Tuning a nanobody against a DUF736 domain-containing protein

The target is a DUF736 domain-containing protein from Alphaproteobacteria.

Target sequence: MTTNCIKFTSTDIETAKGTGSISTLTFDLDITVEPVASTNPMAPTHRVLGRSPRGKLVECGGIWKKQNKETGADYYTLTIRDHGFNANLGKAANQDDPSLQAVIPWGPKDVA

Starting nanobody, numbered sequentially along its chain: EVQLVESGGGLVQAGGSLRLSCVASGIDIKYDYMAWYRQPPGNERDWVATILFRRTSYADSVKGRFTVSRDNAKNTLYLQMNSLEPEDTATYYCWDYFDDIWGQGTLVTVSS

Structure prediction before any mutation:
């Protein structure tokens, strides 16, 4: 389960670093995620850095904490700006470790 | 305490092979984004290879000759170096993303 997942260094993912990968039909990207300290609720909780073809980690997106307006539950979204890619984070199948988060891409009609 | 310790360097004839090891302690490398770098005498530290899970990437100068791998059970990162050239002479370092630390390095000298 190494693709389309992020493994965080702790179960409190908002304050943890993480590593993962995202594979689609158009790109294949290793990422790291670094927590961002901010009191601004509009700011991302994490910077997302992708590995360039030359092996450098380059900021390419972010993770945001959102609230479901119907249920009030918090959830996380991820964007890779360089590829126009958006996803939710969620529990990976067949496991209950909160530090392992699946990257669940939005469908075409979910893109804002 | 987190440590990375490189070993396996030495003097080798051009065309030869060496296998470098980087033993990690105090961290679990299974989910870590890890890399090999090298510093030729009198030059900057250059990126050589990265590994995350099963995905690897290599600098153009070493593609096809070097292979990075890891043994999660031994918590050890490897660099297999084949078809060595004098230009590969350098001190080789391993690096990890989670703690952002470097090993002390192991010297590789390739003689013609």
């Amino acid at each position: 389960m190494t693709t389309n997942c992020i493994k965080f260094t702790s179960t409190d993912i908002e304050t943890a670093k993480g590593t993962g990968s995202i594979s689609t039909l158009t790109f294949d990207l290793d990422i790291t995620v670094e927590p961002v300290a901010s009191t601004n609720p509009m700011a991302p909780t994490h910077r997302v850095l992708g590995r360039s073809p030359r092996g450098k980690l380059v900021e390419c997106g972010g993770i945001w904490k959102k609230q479901n307006k119907e249920t009030g539950a918090d959830y996380y979204t991820l964007t890779i700006r360089d590829h126009g890619f958006n996803a939710n984070l969620g529990k990976a199948a067949n496991q209950d470790d909160p530090s392992l988060q699946a990257v669940i891409p939005w469908g075409p009609k979910d893109v804002a | 305490e987190v440590q990375l310790v490189e070993s396996g360097g030495g003097l080798v004839q051009a065309g030869g092979s060496l296998r470098l090891s980087c033993v990690a302690s105090g961290i679990d490398i299974k989910y870590d984004y890890m890399a090999w770098y090298r510093q030729p005498p009198g030059n900057e530290r250059d990126w050589v290879a990265t590994i995350l899970f099963r995905r690897t990437s290599y600098a153009d100068s070493v593609k096809g000759r070097f292979t990075v791998s890891r043994d999660n059970a031994k918590n050890t990162l490897y660099l297999q170096m084949n078809s060595l050239e004098p230009e590969d002479t350098a001190t080789y370092y391993c690096w990890d993303y989670f703690d952002d630390i470097w090993g002390q390095g192991t010297l590789v000298t390739v003689s013609s």

The structures and outcomes that follow are computed predictions, and none has been verified by measurement.

Trial 1. The mutation p.Tyr31Arg replaces a CDR1 tyrosine that rests against the target's Lys7 and hydrogen-bonds through its backbone to the target's Thr19. Predicted binding is weaker than for the starting design, and the variant has no reliable placement on the target. A likely reason is that arginine gives up a flat aromatic surface and brings a positive charge close to a lysine.

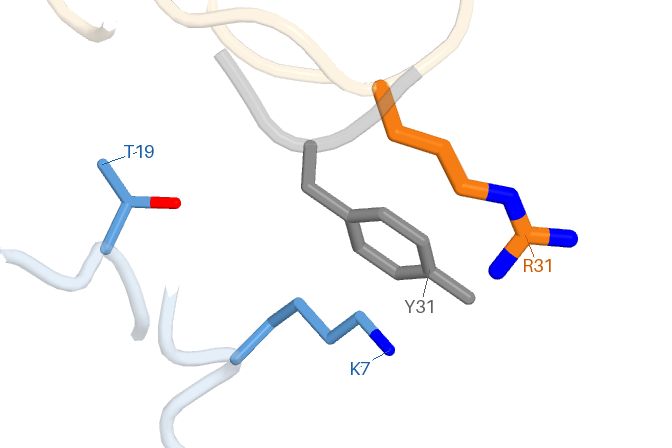
The p.Tyr31Arg mutation near Lys7 and Thr19, with the old side chain in gray, the new one in orange and target residues in blue. Dashes in these pictures mark polar contacts in a single prediction; the text follows the consensus of the predictions, so the two can differ.

Trial 2. Also in CDR1, p.Tyr33Pro changes a residue that lies against Thr32, Arg51 and Leu57 of the target. The variant scores below the starting design, and its position on the target is uncertain. Proline probably cannot cover the surface that tyrosine spans, and it also restricts the backbone.

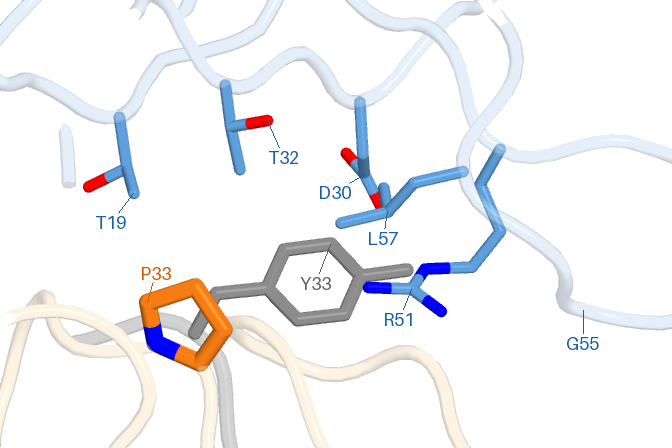
The p.Tyr33Pro mutation, with target residues including Thr32, Arg51 and Leu57.

Trial 3. Two loops change in p.Arg55His+p.Phe98Tyr. In CDR2, Arg55 forms salt bridges with the target's Asp28 and Asp30 and a hydrogen bond with Ser23. In CDR3, Phe98 touches the target's Thr9, Gly18 and Thr19, and its backbone hydrogen-bonds to Lys17. Predicted affinity falls, with no dependable model of the complex. Histidine is short and mostly neutral, so it may lose the salt bridges, but the added hydroxyl at 98 could also be responsible.

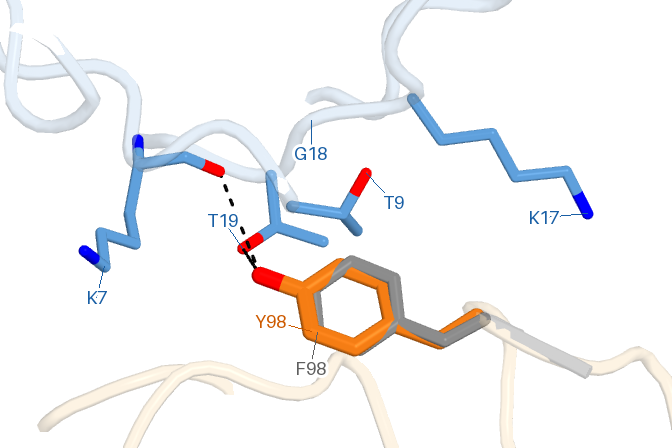
The p.Phe98Tyr mutation, with the target's Lys7, Thr9, Lys17, Gly18 and Thr19.

Trial 4. Neighboring CDR3 residues change in p.Tyr97Phe+p.Phe98Leu. Tyr97 contacts the target's Lys17, Thr19, Thr32 and Leu57 and hydrogen-bonds to the backbone of its Val33, while Phe98 sits by Thr9, Gly18 and Thr19. Predicted binding is much stronger, and this becomes the best design so far, with both mutations carried forward. Phe97 keeps the four packing partners, loses the Val33 bond and gains a backbone hydrogen bond to Lys17. Leu98 retains Thr9, Thr19 and its own backbone bond to Lys17, but leaves Gly18. Elsewhere, the binder's Tyr37 gains a hydrogen bond to the backbone of the target's Gly55, and its Trp95 meets the target's Leu57, while its Ser57 stops packing against the target's Arg51. The slimmer pair may let the nanobody seat itself better, though neither mutation can be credited alone.

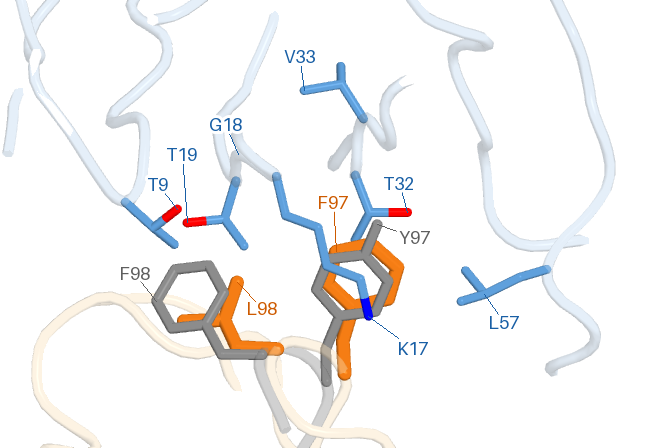
The p.Tyr97Phe+p.Phe98Leu mutations, with target residues including Thr9, Lys17, Thr19, Thr32, Val33 and Leu57.

Trial 5. Next comes p.Leu52Val+p.Leu98Met. Leu52, in CDR2, lies over the target's Thr19, Gly20 and Asp30, and Leu98 touches its Thr9 and Thr19. The pair scores far below the best design so far, and no convincing bound arrangement emerges. Valine may be too short to reach the strand surface, or flexible methionine may fit less snugly than leucine; the two effects cannot be separated.

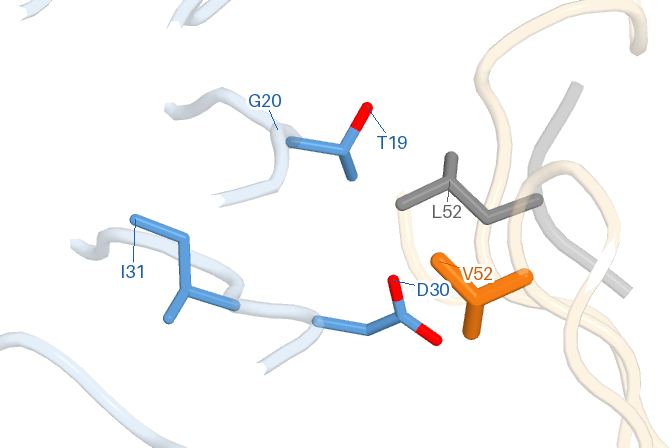
The p.Leu52Val mutation, with the target's Thr19, Gly20, Asp30 and Ile31.

Trial 6. With p.Phe97Thr, a small polar residue replaces the ring that contacts the target's Lys17, Thr19, Thr32 and Leu57. Predicted affinity falls sharply, and the nanobody cannot be placed with confidence. Threonine is probably too small to bridge these residues, which lie on several different strands.

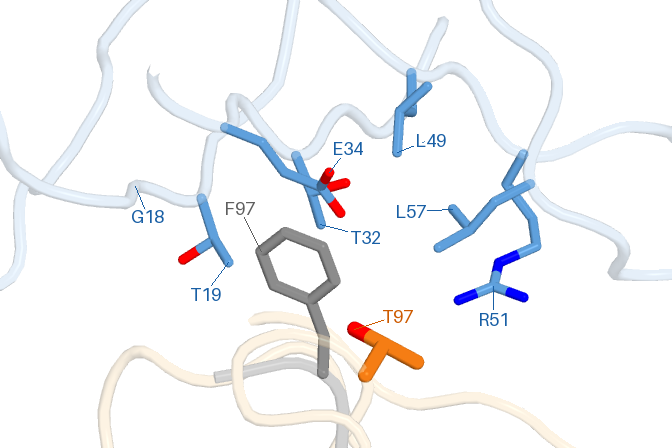
The p.Phe97Thr mutation, with target residues including Thr19, Thr32 and Leu57.

Trial 7. At the same position, p.Phe97Glu puts an acid where the ring meets the target's Lys17, Thr19, Thr32 and Leu57. Predicted binding is much weaker, and the docking is unresolved. Although the target's Lys17 and Arg51 are nearby, this spot seems to favor a broad nonpolar face, and a carboxylate would be costly to pull out of water.

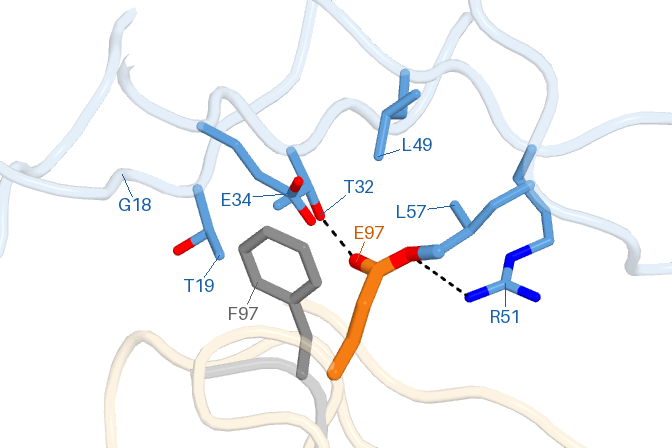
The p.Phe97Glu mutation, with target residues including Thr19, Thr32, Glu34, Arg51 and Leu57.

Trial 8. In p.Asp32Ile+p.Arg55His, the binder's Asp32 is a CDR1 residue with no consistent target contact, while Arg55 now touches the target's Ser21 and still pairs with Asp28 and Asp30. The variant scores far below the best design so far and lacks a trustworthy binding geometry. Both variants containing His55 have lost ground, which fits a need for positive charge by the aspartates. Still, Ile32 could be disturbing the shape of CDR1.

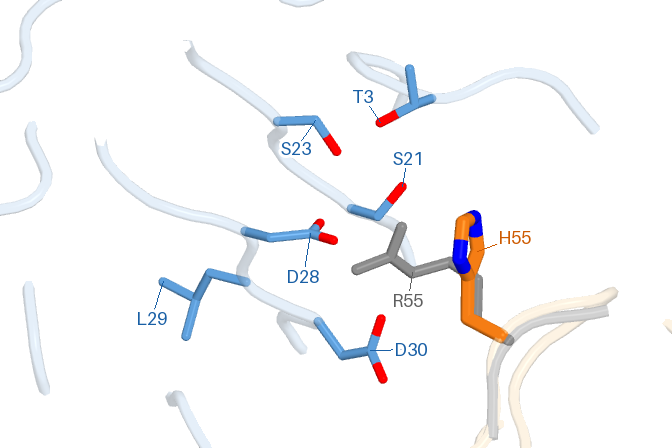
The p.Arg55His mutation laid onto the earlier design's pose, with target residues including Ser21, Ser23, Asp28 and Asp30.

Trial 9. The mutation p.Phe53Tyr adds a hydroxyl to a CDR2 ring that, in the best design so far, leans on the target's Met1. Predicted affinity rises, and Tyr53 is carried forward along with Phe97 and Leu98. The tyrosine keeps the Met1 contact and adds a hydrogen bond to that residue's backbone, and the binder's Tyr33 gains a hydrogen bond to the target's Arg51. The benefit probably comes from adding a polar anchor without sacrificing the ring.

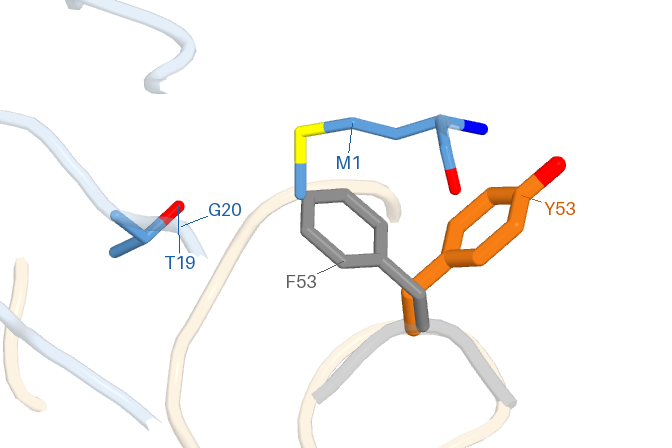
The p.Phe53Tyr mutation, with the target's Met1, Thr19 and Gly20.

Trial 10. Back in CDR1, p.Tyr33Arg replaces the tyrosine that now hydrogen-bonds to the target's Arg51 and rests on its Thr32 and Leu57. Predicted binding is far weaker, and the model settles on no clear complex. Arginine likely loses the ring's fit while setting one positive charge against another at Arg51.

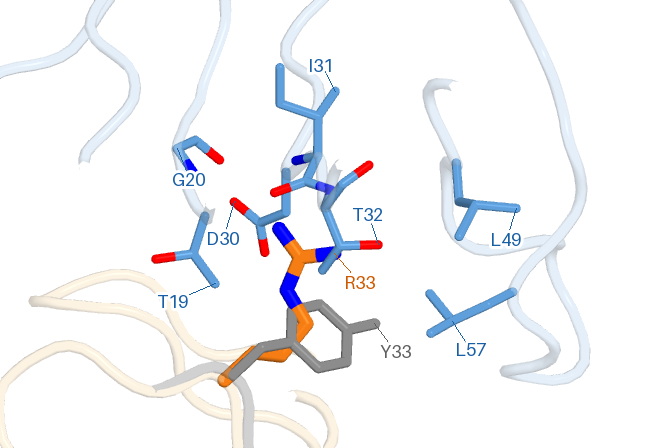
The p.Tyr33Arg mutation laid onto the earlier design's pose, with target residues including Asp30, Thr32 and Leu57.

Trial 11. Two side chains grow in p.Tyr33Trp+p.Leu98Tyr. Tyr33 engages the target's Thr32, Arg51 and Leu57, and Leu98 its Thr9, Lys17 and Thr19. This combination scores far below the best design so far, with no reliable view of its contacts. Tryptophan lacks the tyrosine hydroxyl and may be too wide, while Tyr98 may crowd the space that leucine fills. Either could account for the drop.

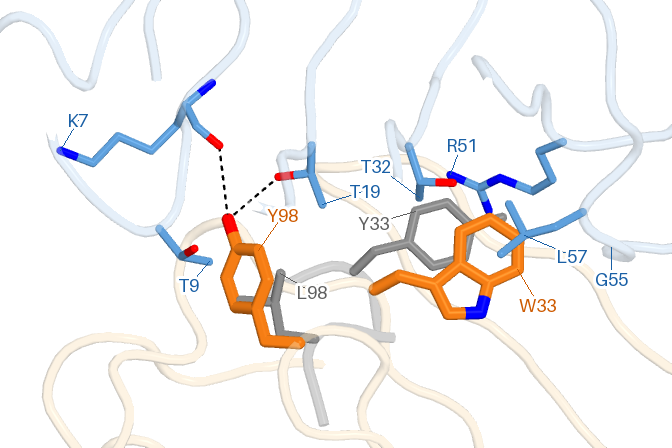
The p.Tyr33Trp+p.Leu98Tyr mutations, with target residues including Thr9, Thr19, Thr32, Arg51 and Leu57.

Trial 12. The pairing p.Tyr33Trp+p.Arg55Thr alters both the tyrosine bonded to the target's Arg51 and the arginine paired with its Asp28 and Asp30. Predicted affinity falls steeply, leaving the binding mode uncertain. Neutral threonine cannot form salt bridges, which offers one explanation, but Trp33 may contribute as well.

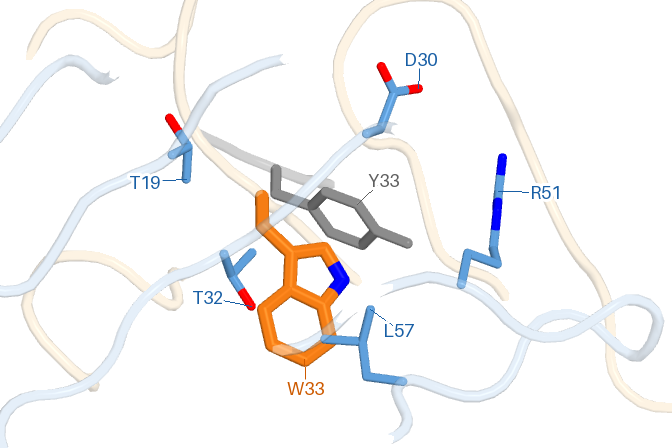
The p.Tyr33Trp mutation, with the target's Thr19, Asp30, Thr32, Arg51 and Leu57.

Trial 13. In CDR3, p.Phe97Tyr+p.Leu98Pro restores the original tyrosine and puts proline beside it. Phe97 and Leu98 both touch the target's Thr19 and make backbone hydrogen bonds to its Lys17. Predicted binding is much weaker, and no well-defined complex appears. Proline has no amide hydrogen to donate and constrains the loop, so it may disrupt that backbone pairing. The trial cannot tell us what the returning hydroxyl does by itself.

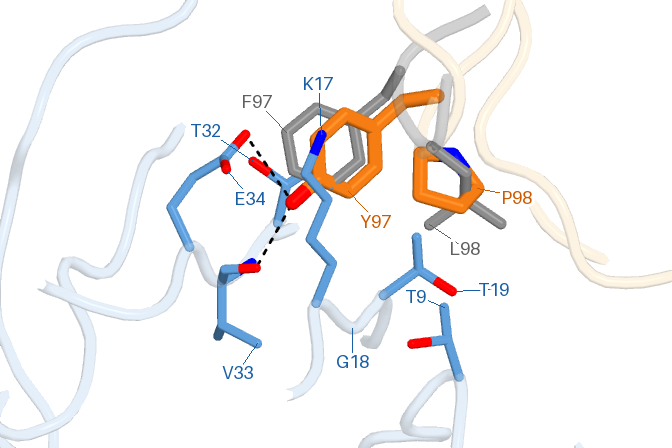
The p.Phe97Tyr+p.Leu98Pro mutations, with target residues including Thr9, Lys17, Thr19, Thr32 and Val33.

Trial 14. Two rings are exchanged in p.Tyr53Leu+p.Phe97Ser. Tyr53 touches and hydrogen-bonds to the target's Met1, and Phe97 spans its Lys17, Thr19, Thr32 and Leu57. The result scores far below the best design so far, and its orientation is in doubt. Leucine cannot make a side-chain hydrogen bond, and serine probably leaves a gap at 97, as threonine seemed to. Their shares of the loss are unknown.

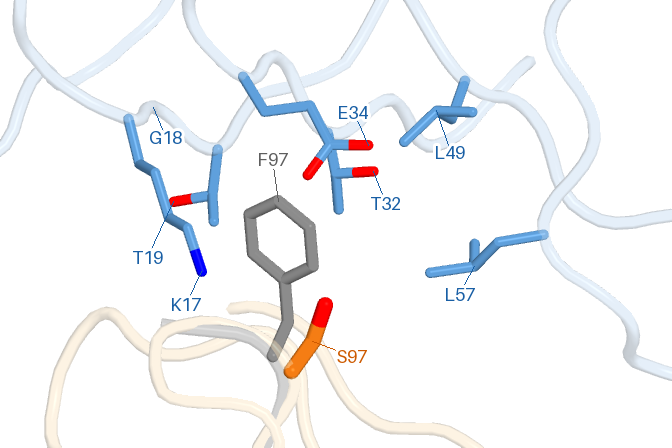
The p.Phe97Ser mutation laid onto the earlier design's pose, with target residues including Lys17, Thr19, Thr32 and Leu57.

Trial 15. The mutation p.Leu98Val trims one carbon from the side chain that touches the target's Thr9 and Thr19. Predicted affinity falls a long way, and the variant finds no secure position. Valine is still hydrophobic, so the likely problem is reach: it may stop short of the surface around Thr9.

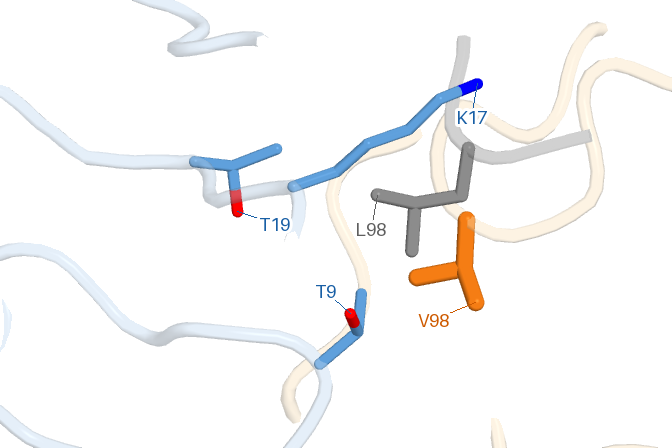
The p.Leu98Val mutation, with the target's Thr9, Lys17 and Thr19.

Trial 16. With p.Tyr31His, a smaller, more polar ring replaces one that now contacts both Met1 and Lys7 of the target and makes a backbone hydrogen bond to Thr19. Predicted binding is far weaker. His31 keeps Lys7 and the Thr19 bond but loses Met1. In addition, the binder's Tyr53 loses its hydrogen bond to Met1, and Phe97 loses touch with the target's Leu57. A larger, less polar ring at 31 may therefore help hold the target's N-terminus in place and steady contacts further away.

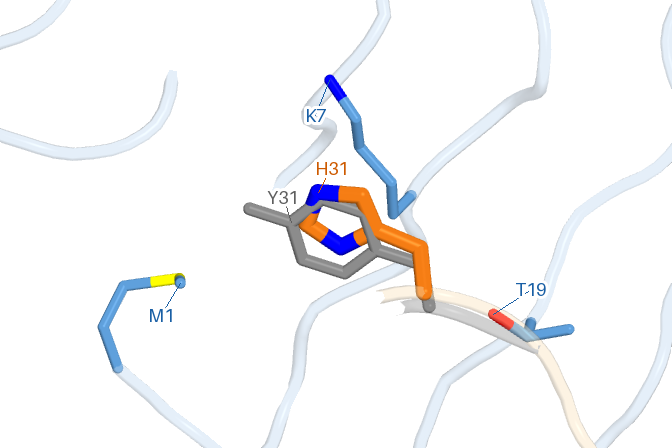
The p.Tyr31His mutation, with the target's Met1, Lys7 and Thr19.

Trial 17. In p.Tyr31Phe+p.Leu98Ile, the ring against the target's Met1 and Lys7 drops its hydroxyl, and the leucine against its Thr9 and Thr19 becomes an isomer. Predicted affinity is essentially unchanged, and neither mutation is carried forward. Phe31 keeps all the tyrosine's contacts. Ile98 retains Thr9 and the backbone bond to Lys17, though it no longer touches Thr19. Unless the two effects cancel, the hydroxyl at 31 seems dispensable, and isoleucine seems to supply the length that valine lacks.

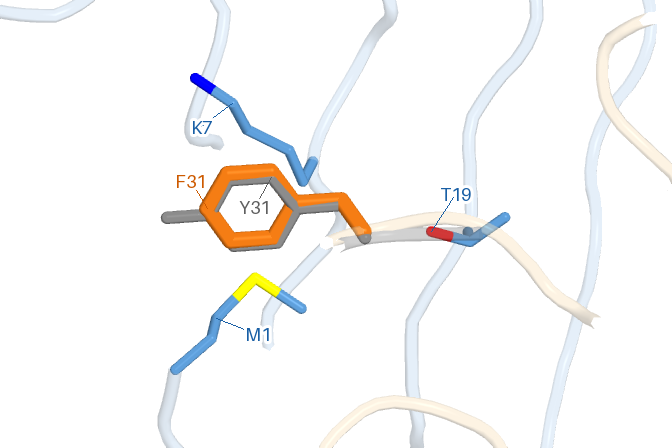
The p.Tyr31Phe mutation, with the target's Met1, Lys7 and Thr19.

Trial 18. Both CDR1 tyrosines change in p.Tyr31Leu+p.Tyr33Trp. Tyr31 lies against the target's Met1 and Lys7, and Tyr33 against its Thr32 and Leu57, with a hydrogen bond to Arg51. The variant scores far below the best design so far and yields no dependable contacts. Leucine may cover too little at 31. All three variants with Trp33 have fared poorly, which casts suspicion on it, although each carries a second mutation.

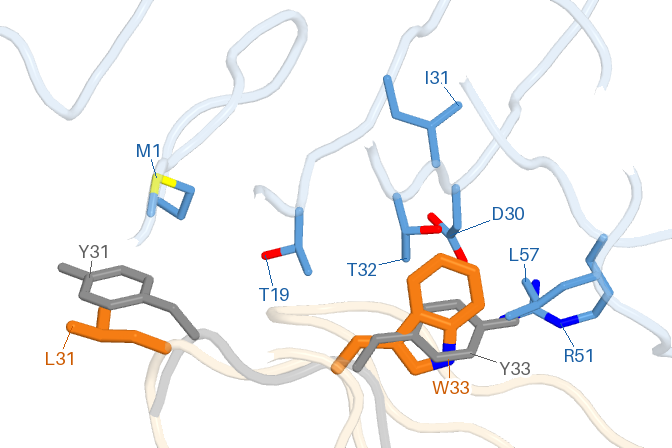
The p.Tyr33Trp+p.Tyr31Leu mutations, with target residues including Met1, Thr19, Thr32, Arg51 and Leu57.

The best design overall comes from trial 9 and carries p.Phe53Tyr+p.Tyr97Phe+p.Phe98Leu. Its predicted binding is much stronger than that of the starting nanobody, and its interface is modelled with moderate confidence.

Final sequence: EVQLVESGGGLVQAGGSLRLSCVASGIDIKYDYMAWYRQPPGNERDWVATILYRRTSYADSVKGRFTVSRDNAKNTLYLQMNSLEPEDTATYYCWDFLDDIWGQGTLVTVSS

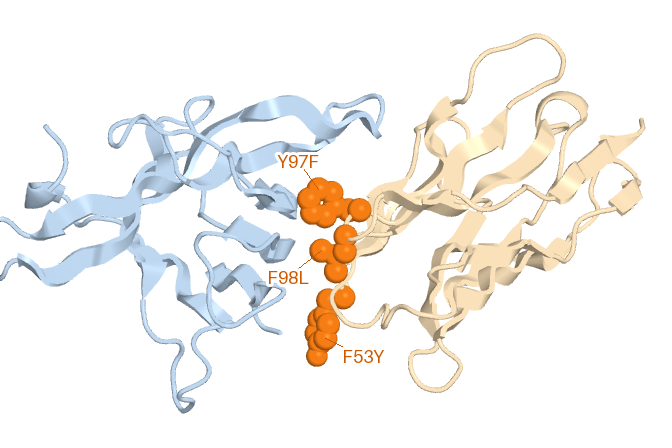
The whole final complex, with the target in pale blue, the binder in pale orange and the side chains that differ from the start as orange spheres.

The predictions favor a binder that lays closely fitting aromatic and aliphatic side chains across this target's strands, held by a few polar anchors. In CDR3, they favor phenylalanine at 97, over the target's Thr19, Thr32 and Leu57, beside leucine or perhaps isoleucine at 98, reaching Thr9. Both backbones hydrogen-bond to the target's Lys17. In CDR1, position 31 suits tyrosine or probably phenylalanine against the target's Met1 and Lys7, and position 33 suits tyrosine, which can both pack and bond to Arg51.

In CDR2, the favored residues are tyrosine at 53, bonded to the target's Met1 backbone, leucine at 52, over Gly20 and Asp30, and arginine at 55, facing Asp28 and Asp30. The case for the last two rests on contacts and paired mutations only. The binder's Tyr37, Trp47, Ser57 and Trp95 complete the interface along the target's stretch from Arg51 to Leu57, but no trial varies them.

The predictions argue most directly against arginine or histidine at 31, proline or arginine at 33, a small polar or acidic residue at 97, and valine at 98. More tentatively, they discourage tryptophan at 33, tyrosine, methionine or proline at 98, and any loss of the positive charge at 55.